# Tuning a minibinder against an archaeal oxidoreductase domain protein

The target, an archaeal NADP-dependent oxidoreductase domain-containing protein: MSEELSIDYIDVYSPNGESAINQWVSDILAGIEPKVDSKIYHWVHIRDADSAHRVLSNNGIKGRFQLCGRRAWTQQMVVDEIRRLWTRFENSINHSHTIDSLSEAPSPAAVQYSGERRRPDLAPLHNALVECGTDGWRPMTAMRVGLMECIAHSFEQIRS

The starting binder, 63 residues long: VNFFDDDISEEQFEYLSRVFFFSPSVSVLVDDDDDDDISAAEAAAAYRNAYRALRLVYRLINQ

Computed backbone of the complex, before any changes:
């Protein structure tokens, strides 16, 4: 009996999900300061996780894999990014953009690895994806893009 | 499938990306530190993801 394909999703978020990200988005839109702690996440968008699952499944890959994002995120840096994106969204609704409010901002810098960080070994997932003819495990949804989707979905629910 | 020809011009995409993502540059659409080696396929995926997000936001604001 062949082993089945099983992928453990770790720190996967979606725009309409129930992750910590979705709670932070909801809090910020409601004017509530999100509660954060020191836990490090390796966030990855559900679209990227499902894409990897589909590639492995379509190529008959079997076995158990762990999946998470490649870079570490502090909770505060994600909250700060949500707040920056919400300000832009809110200014567009209220037609209140200024020269300063439209200034460019770089994406948040990666968290420095200290060697104490606990992330799954992504090499098995990466290697399996390469064997399927891809560039390996390379999430393609930037946090900034995924967070804007989360904001939009939360805003739509509030407005209804 | 030509995603960009259906609904949004390149000029509109750059404008929306400036307003909502702080830059017209693809570099803000990628998180990895090795972004100087973005392949054509990766760039296309980044644009599709950004387009999806921007279309959703734009629809909510302009209904």
């Amino acid at each position: 009996m062949s082993e089945e394909l099983s992928i453990d999703y770790i720190d996967v978020y979606s725009p309409n999900g129930e992750s910590a990200i979705n709670q932070w988005v909801s809090d910020i839109l409601a004017g509530i300061e999100p509660k954060v702690d020191s836990k490090i996440y390796h966030w990855v968008h559900i679209r990227d996780a499902d894409s990897a699952h589909r590639v492995l499944s379509n190529n008959g890959i079997k076995g158990r894999f762990q999946l998470c994002g490649r870079r570490a995120w502090t909770q505060q840096m994600v909250v700060d990014e949500i707040r920056r994106l919400w300000t832009r969204f809110e200014n567009s609704i209220n037609h209140s953009h200024t020269i300063d409010s439209l200034s460019e901002a770089p994406s948040p810098a990666a968290v420095q690895y200290s060697g104490e960080r606990r992330r799954p070994d992504l090499a098995p997932l990466h290697n399996a994806l390469v064997e399927c003819g891809t560039d390996g495990w390379r999430p393609m949804t930037a946090m900034r893009v995924g967070l804007m989707e989360c904001i939009a979905h939360s805003f739509e629910q509030i407005r209804s | 499938v030509n995603f960009f020809d259906d609904d949004i011009s390149e000029e509109q995409f750059e404008y929306l990306s400036r307003v909502f993502f702080f830059s017209p540059s693809v570099s803000v659409l990628v998180d990895d530190d090795d972004d100087d080696d973005i392949s054509a396929a990766e760039a296309a995926a980044a644009y599709r993801n950004a387009y999806r997000a921007l279309r959703l936001v734009y629809r909510l604001i302009n209904q």

The site has a hydrophobic face, including target F89, V145, M148 and A152, which meets the binder's two helices. The acidic loop between those helices runs past target R70, W73 and M143, while the start of helix 2 lies by target D135, R138 and M140. Every structure and outcome here is computed, not measured.

Each variant is compared with the parent, the best design so far. Swaps are always in the binder.

## 1. D36R+I38L+E42Q

The predicted verdict on D36R+I38L+E42Q is improved binding. Binder E42 formed a salt bridge with target R138 but sat near the like-charged D135; neutral glutamine gives up both and rests against D135 and M140. Loop positions 36 and 38, previously idle, now engage. L38 leans on target R138 and M140, and R36 makes backbone hydrogen bonds with target D135 and R138, despite nearby positive charge. The swaps cannot be credited separately, and all three enter the new parent.

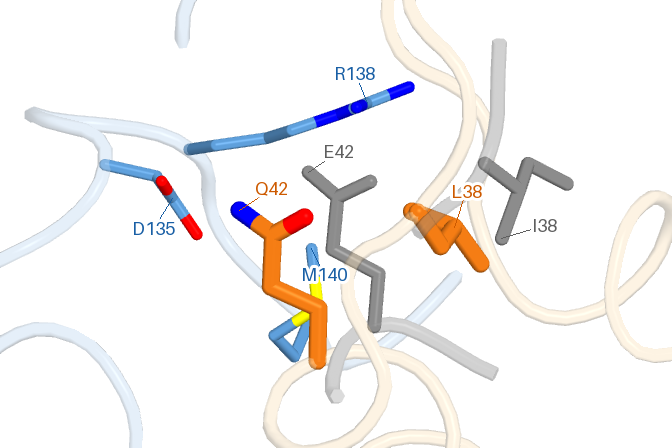
E42Q and I38L beside target D135, R138 and M140, with old side chains gray, new ones orange and target residues blue. Each close-up shows one of several predicted models, with close polar atoms joined by dashes; some don't hold up in repeat predictions, and the text doesn't count them.

## 2. L29I+D31R+D32N

The binder bearing L29I+D31R+D32N is predicted to engage the target less tightly than the parent does. Binder D31 lay against target W73 and A142 and hydrogen-bonded to the M143 backbone, while D32 paired with target R138. Neither replacement holds a contact, and position 29 loses its backbone bond to target A142. This arginine-rich surface probably prefers an acidic loop.

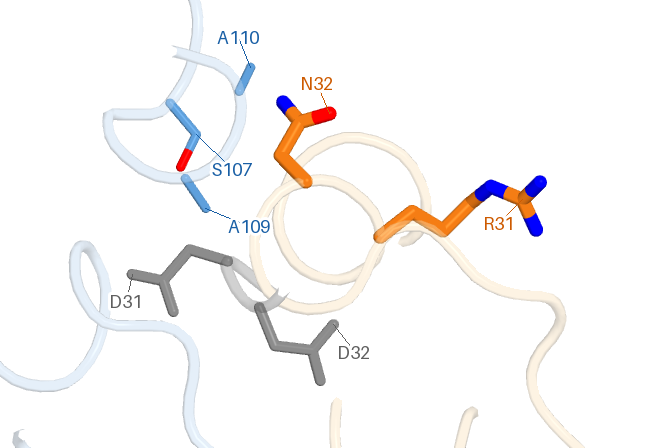
D32N and D31R near target S107, A109 and A110, with the old binder laid onto the new pose.

## 3. A46R+L60I

Predicted binding after A46R+L60I is about the same. Binder R46 reaches target M140 and hydrogen-bonds to the P139 backbone. I60 keeps leucine's contacts with target A152, F155 and E156 but loses F89. Gain and loss may cancel, and the parent stays.

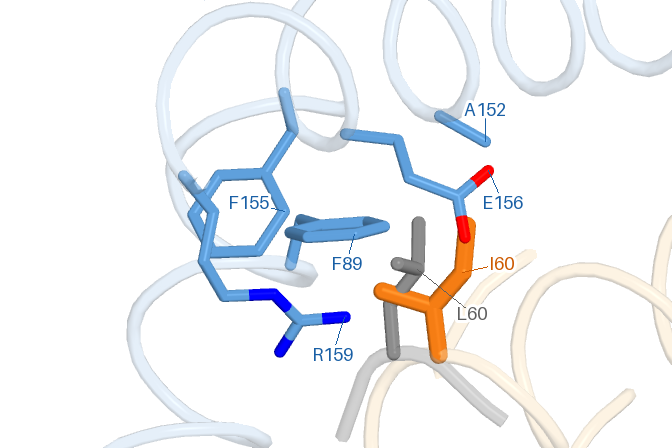
L60I among target F89, A152, F155, E156 and R159.

## 4. V19A+L38K+L60E

With V19A+L38K+L60E, predicted affinity falls sharply, and the binder cannot be placed reliably. In the parent, L60 occupies a largely hydrophobic niche bordered by target E156, and L38 lies against target R138 and M140. Each swap would bring a charge beside a like charge, a plausible cause, though trimming binder V19 may also contribute.

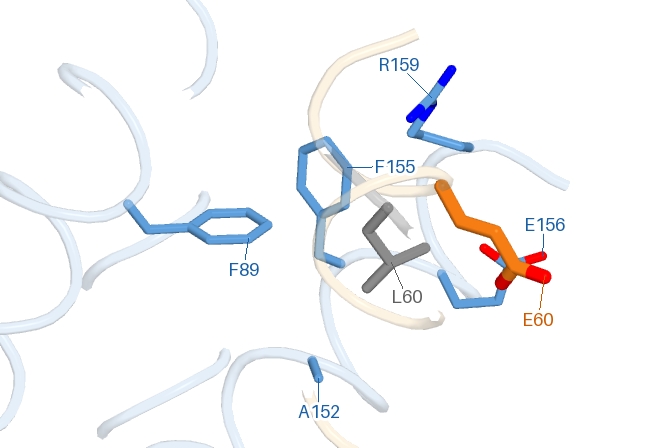
L60E laid onto the parent's pose, with target F89, A152, F155, E156 and R159.

## 5. V19G+L29M

Consider V19G+L29M, which is predicted to worsen binding. Both positions keep their backbone hydrogen bonds, to target R88 and A142 respectively, so the contacts do not explain the loss. Glycine might destabilize helix 1.

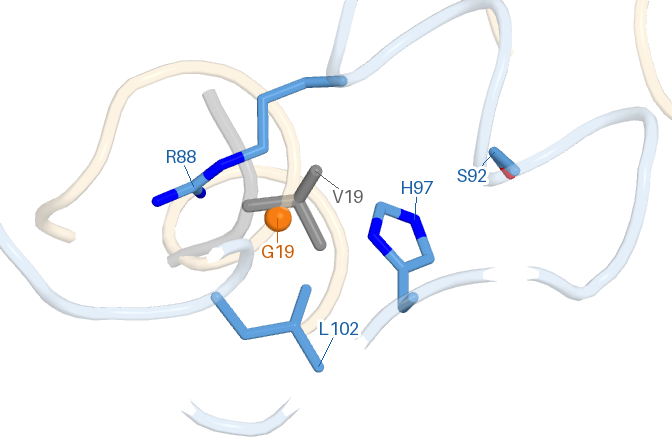
V19G near target R88, S92, H97 and L102.

## 6. R18Y+F22I+D32A

For R18Y+F22I+D32A, the computed verdict is reduced binding. Binder position 18 only grazes the target with either side chain. F22 lay against target R84, R88 and S107, whereas isoleucine meets R144 and M148, and the neighboring binder F21 loses M148. Alanine at 32 forfeits the salt bridge to target R138. Either the displaced packing or the missing charge could be responsible.

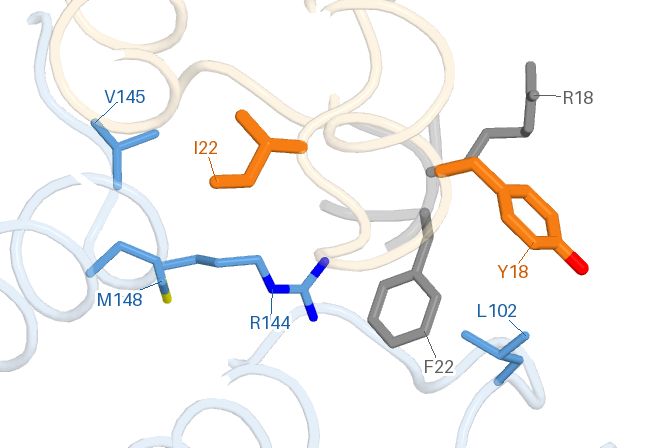
F22I and R18Y with target L102, R144, V145 and M148, the old binder laid onto the new pose.

## 7. L29I+D34E+R52L

The binder bearing L29I+D34E+R52L is expected to hold the target far less tightly than the parent does, and it has no dependable docked position. The parent's D34 forms a salt bridge with target R70, which a longer acid might disturb. L29I also appeared in variant 2, so branching near the backbone bond to target A142 is suspect. Removing binder R52's charge beside target R47 does not rescue the combination.

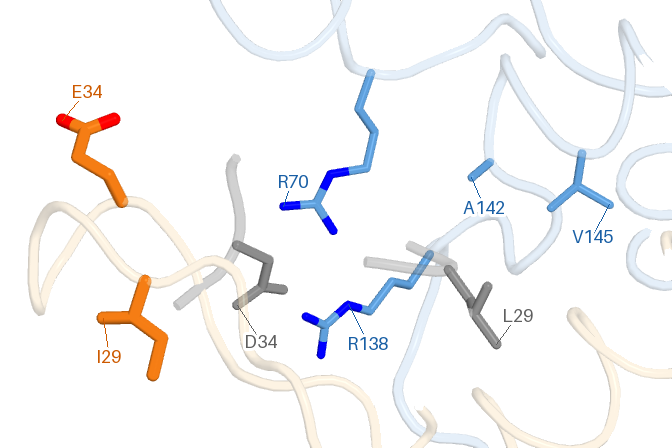
D34E and L29I laid onto the parent's pose, with target R70, R138, A142 and V145.

## 8. F22P+Q42S+A45R

Binding after F22P+Q42S+A45R is modelled as weaker. Binder S42 gains a hydrogen bond to target D135, and R45 a salt bridge to target D48. However, P22 retains only target R88 of phenylalanine's partners, and binder D34 loses its salt bridge to target R70. The new polar contacts apparently fail to compensate.

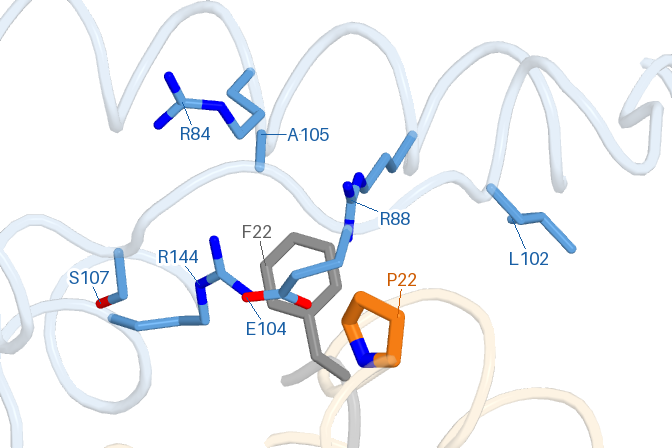
F22P with target R84, R88, L102, E104, A105, S107 and R144.

## 9. R18D+Q42E+A45P

With R18D+Q42E+A45P, expected affinity drops steeply, leaving no trustworthy pose. Glutamate at 42 would restore the clash of charges with target D135, although the starting binder docked despite it. Proline at 45 probably distorts helix 2 where it meets target M140. The charge reversal at binder position 18 cannot be excluded either.

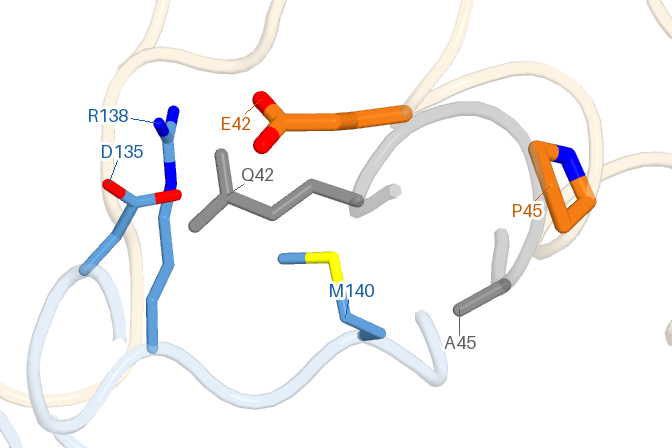
Q42E and A45P laid onto the parent's pose, with target D135, R138 and M140.

## 10. Q42F+R52D

Take Q42F+R52D, which the prediction ranks as a weaker binder. F42 trades contact with target D135 for R138, while binder D34 loses packing against target R70 and R138. Aspartate at 52 might be expected to pair with target R47, but it makes no lasting contact. The longer arginine at least lay against that residue, despite their shared charge.

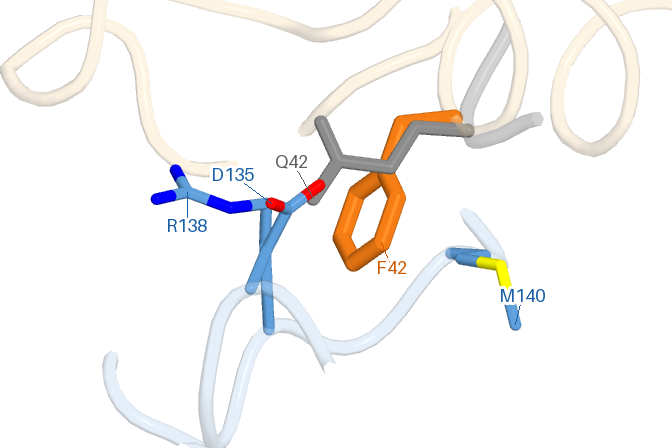
Q42F beside target D135, R138 and M140.

## 11. F22G+V28A

The verdict on F22G+V28A is greatly improved predicted binding. Glycine abandons the ring's packing against target R84, R88 and S107, now only brushing R88. Yet binder A28 and V30 gain backbone hydrogen bonds to target R144, F20 gains one to target R88, and D33 pairs with target R71, though D32 releases target R138.

Less bulk and more flexibility may let the loop settle around target R144. Isoleucine and proline at 22 would not offer glycine's freedom, but no variant separates F22G from V28A. Both join the parent.

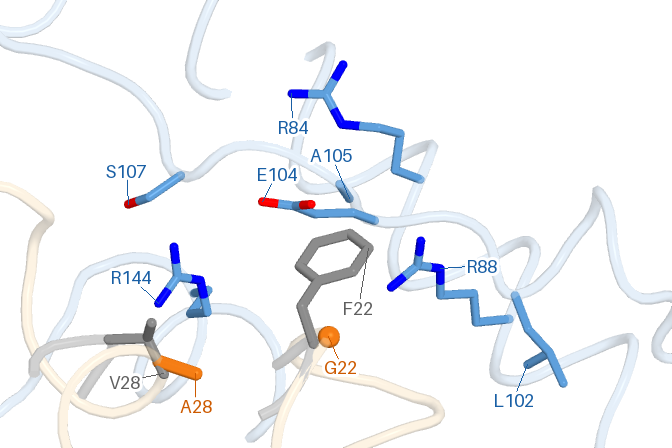
F22G and V28A with target R84, R88, L102, E104, A105, S107 and R144.

## 12. S27E+L56R

Carrying S27E+L56R, the binder is predicted to grip less tightly than the new parent. Binder R56 gains a salt bridge to target E156 but loses leucine's contact with H153, and E27 finds no partner. The backbone bonds from binder A28 and V30 to target R144 disappear, which probably outweighs the new ion pair.

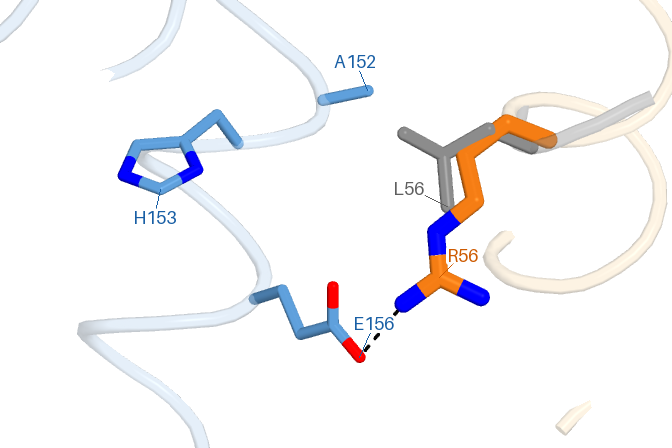
L56R beside target A152, H153 and E156.

## 13. D31S+R59Q

Computed binding after D31S+R59Q is much weaker. Serine keeps none of binder D31's contacts with target R71, W73, A142 and M143, and glutamine loses R59's salt bridge to target E156. The loop's two backbone bonds to target R144 also go. As in variant 2, D31 looks like an anchor, though it never changes alone.

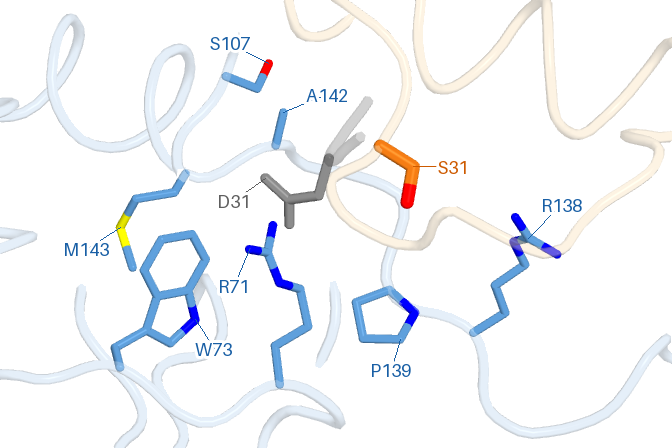
D31S with target R71, W73, S107, R138, P139, A142 and M143.

## 14. D7E+I8L+A53V

With D7E+I8L+A53V, predicted affinity stays roughly where it was. Binder positions 7 and 8 have no stable target contact before or after. Valine at 53 adds target V145 and M148 to alanine's contact with E149, while binder V30 loses its bond to target R144. The extra packing brings no clear benefit, and the parent is retained.

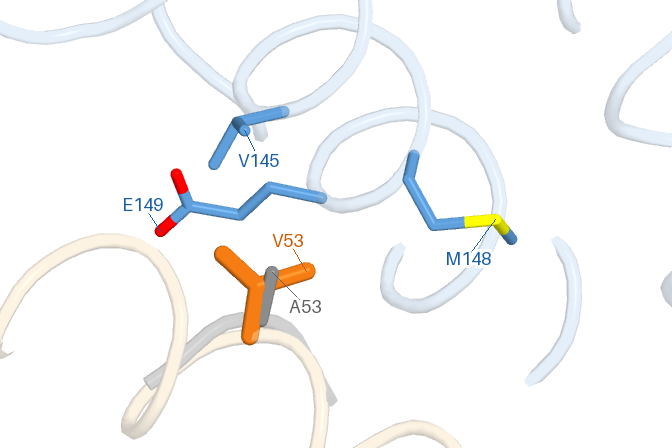
A53V against target V145, M148 and E149.

## 15. V30E+V57F

Consider V30E+V57F, which is expected to weaken binding greatly. Binder F57 reaches beyond target F89 and M148 to I151 and A152, but positions 28 and 30 lose their bonds to target R144, and F20 its bond to target R88. The larger ring may shift the binder, or the glutamate may reshape the loop.

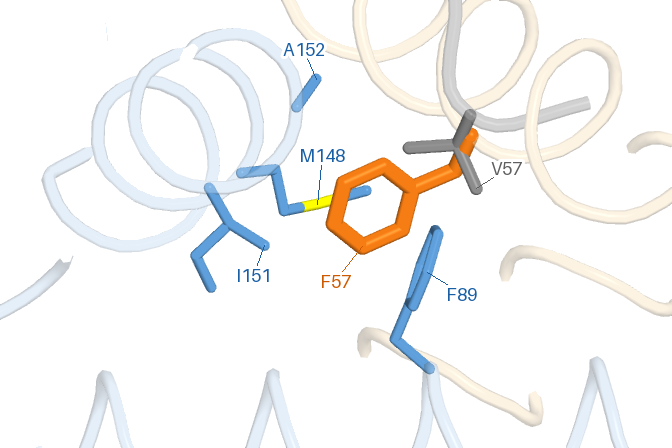
V57F against target F89, M148, I151 and A152.

## 16. L38W+Q42K

For L38W+Q42K, the modelled verdict is sharply reduced binding. Binder L38 and Q42 both touched target M140, and Q42 hydrogen-bonded to target R138. Neither replacement stays in contact, and the loop's two backbone bonds to target R144 are lost. Tryptophan may be too bulky here, and R138 may repel lysine.

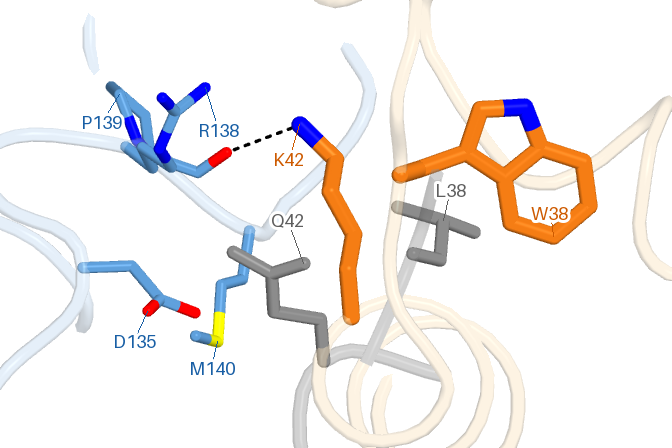
Q42K and L38W with target D135, R138, P139 and M140.

## What the target wants

The best design is variant 11, which carries D36R+I38L+E42Q and F22G+V28A. Its modelled interface is confident, and it is predicted to bind far better than the start.

Its sequence: VNFFDDDISEEQFEYLSRVFFGSPSVSALVDDDDDRDLSAAQAAAAYRNAYRALRLVYRLINQ

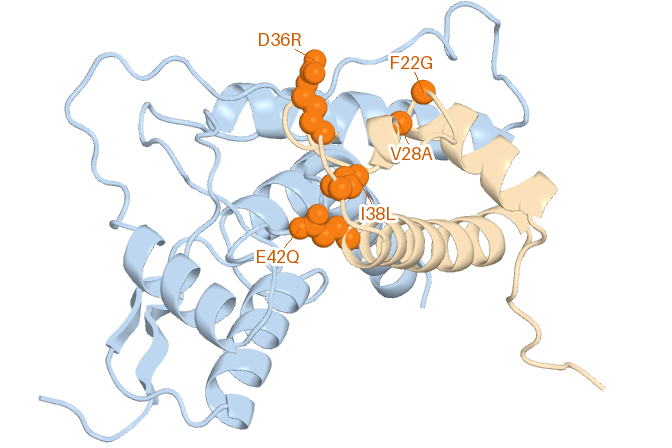
The final complex, with the target pale blue, the binder pale orange and side chains that differ from the start as orange spheres.

The predictions favor hydrophobic side chains at binder F20, F21, L56, V57, L60 and I61, covering the target face around F89, M148 and A152, with binder R59 pairing with target E156 at the rim. In the loop they favor glycine at 22 together with alanine at 28, and backbone bonds from 28 and 30 to target R144. Aspartates at 31 to 34 suit the basic patch around target R70, R71 and R144, with binder D31 also fitting against target W73 and M143. Around target M140, they favor binder L38 and neutral Q42, with N49 hydrogen-bonding to target R47 and T141.

Since the swaps came in groups, the cautions are inferences. The predictions argue against removing the loop's acids, putting charge at 38, 42 or 60, adding bulk at 38 or 57, and placing proline within helix 2. They give little reward to an extra salt bridge or more packing when the loop loses its hold in exchange.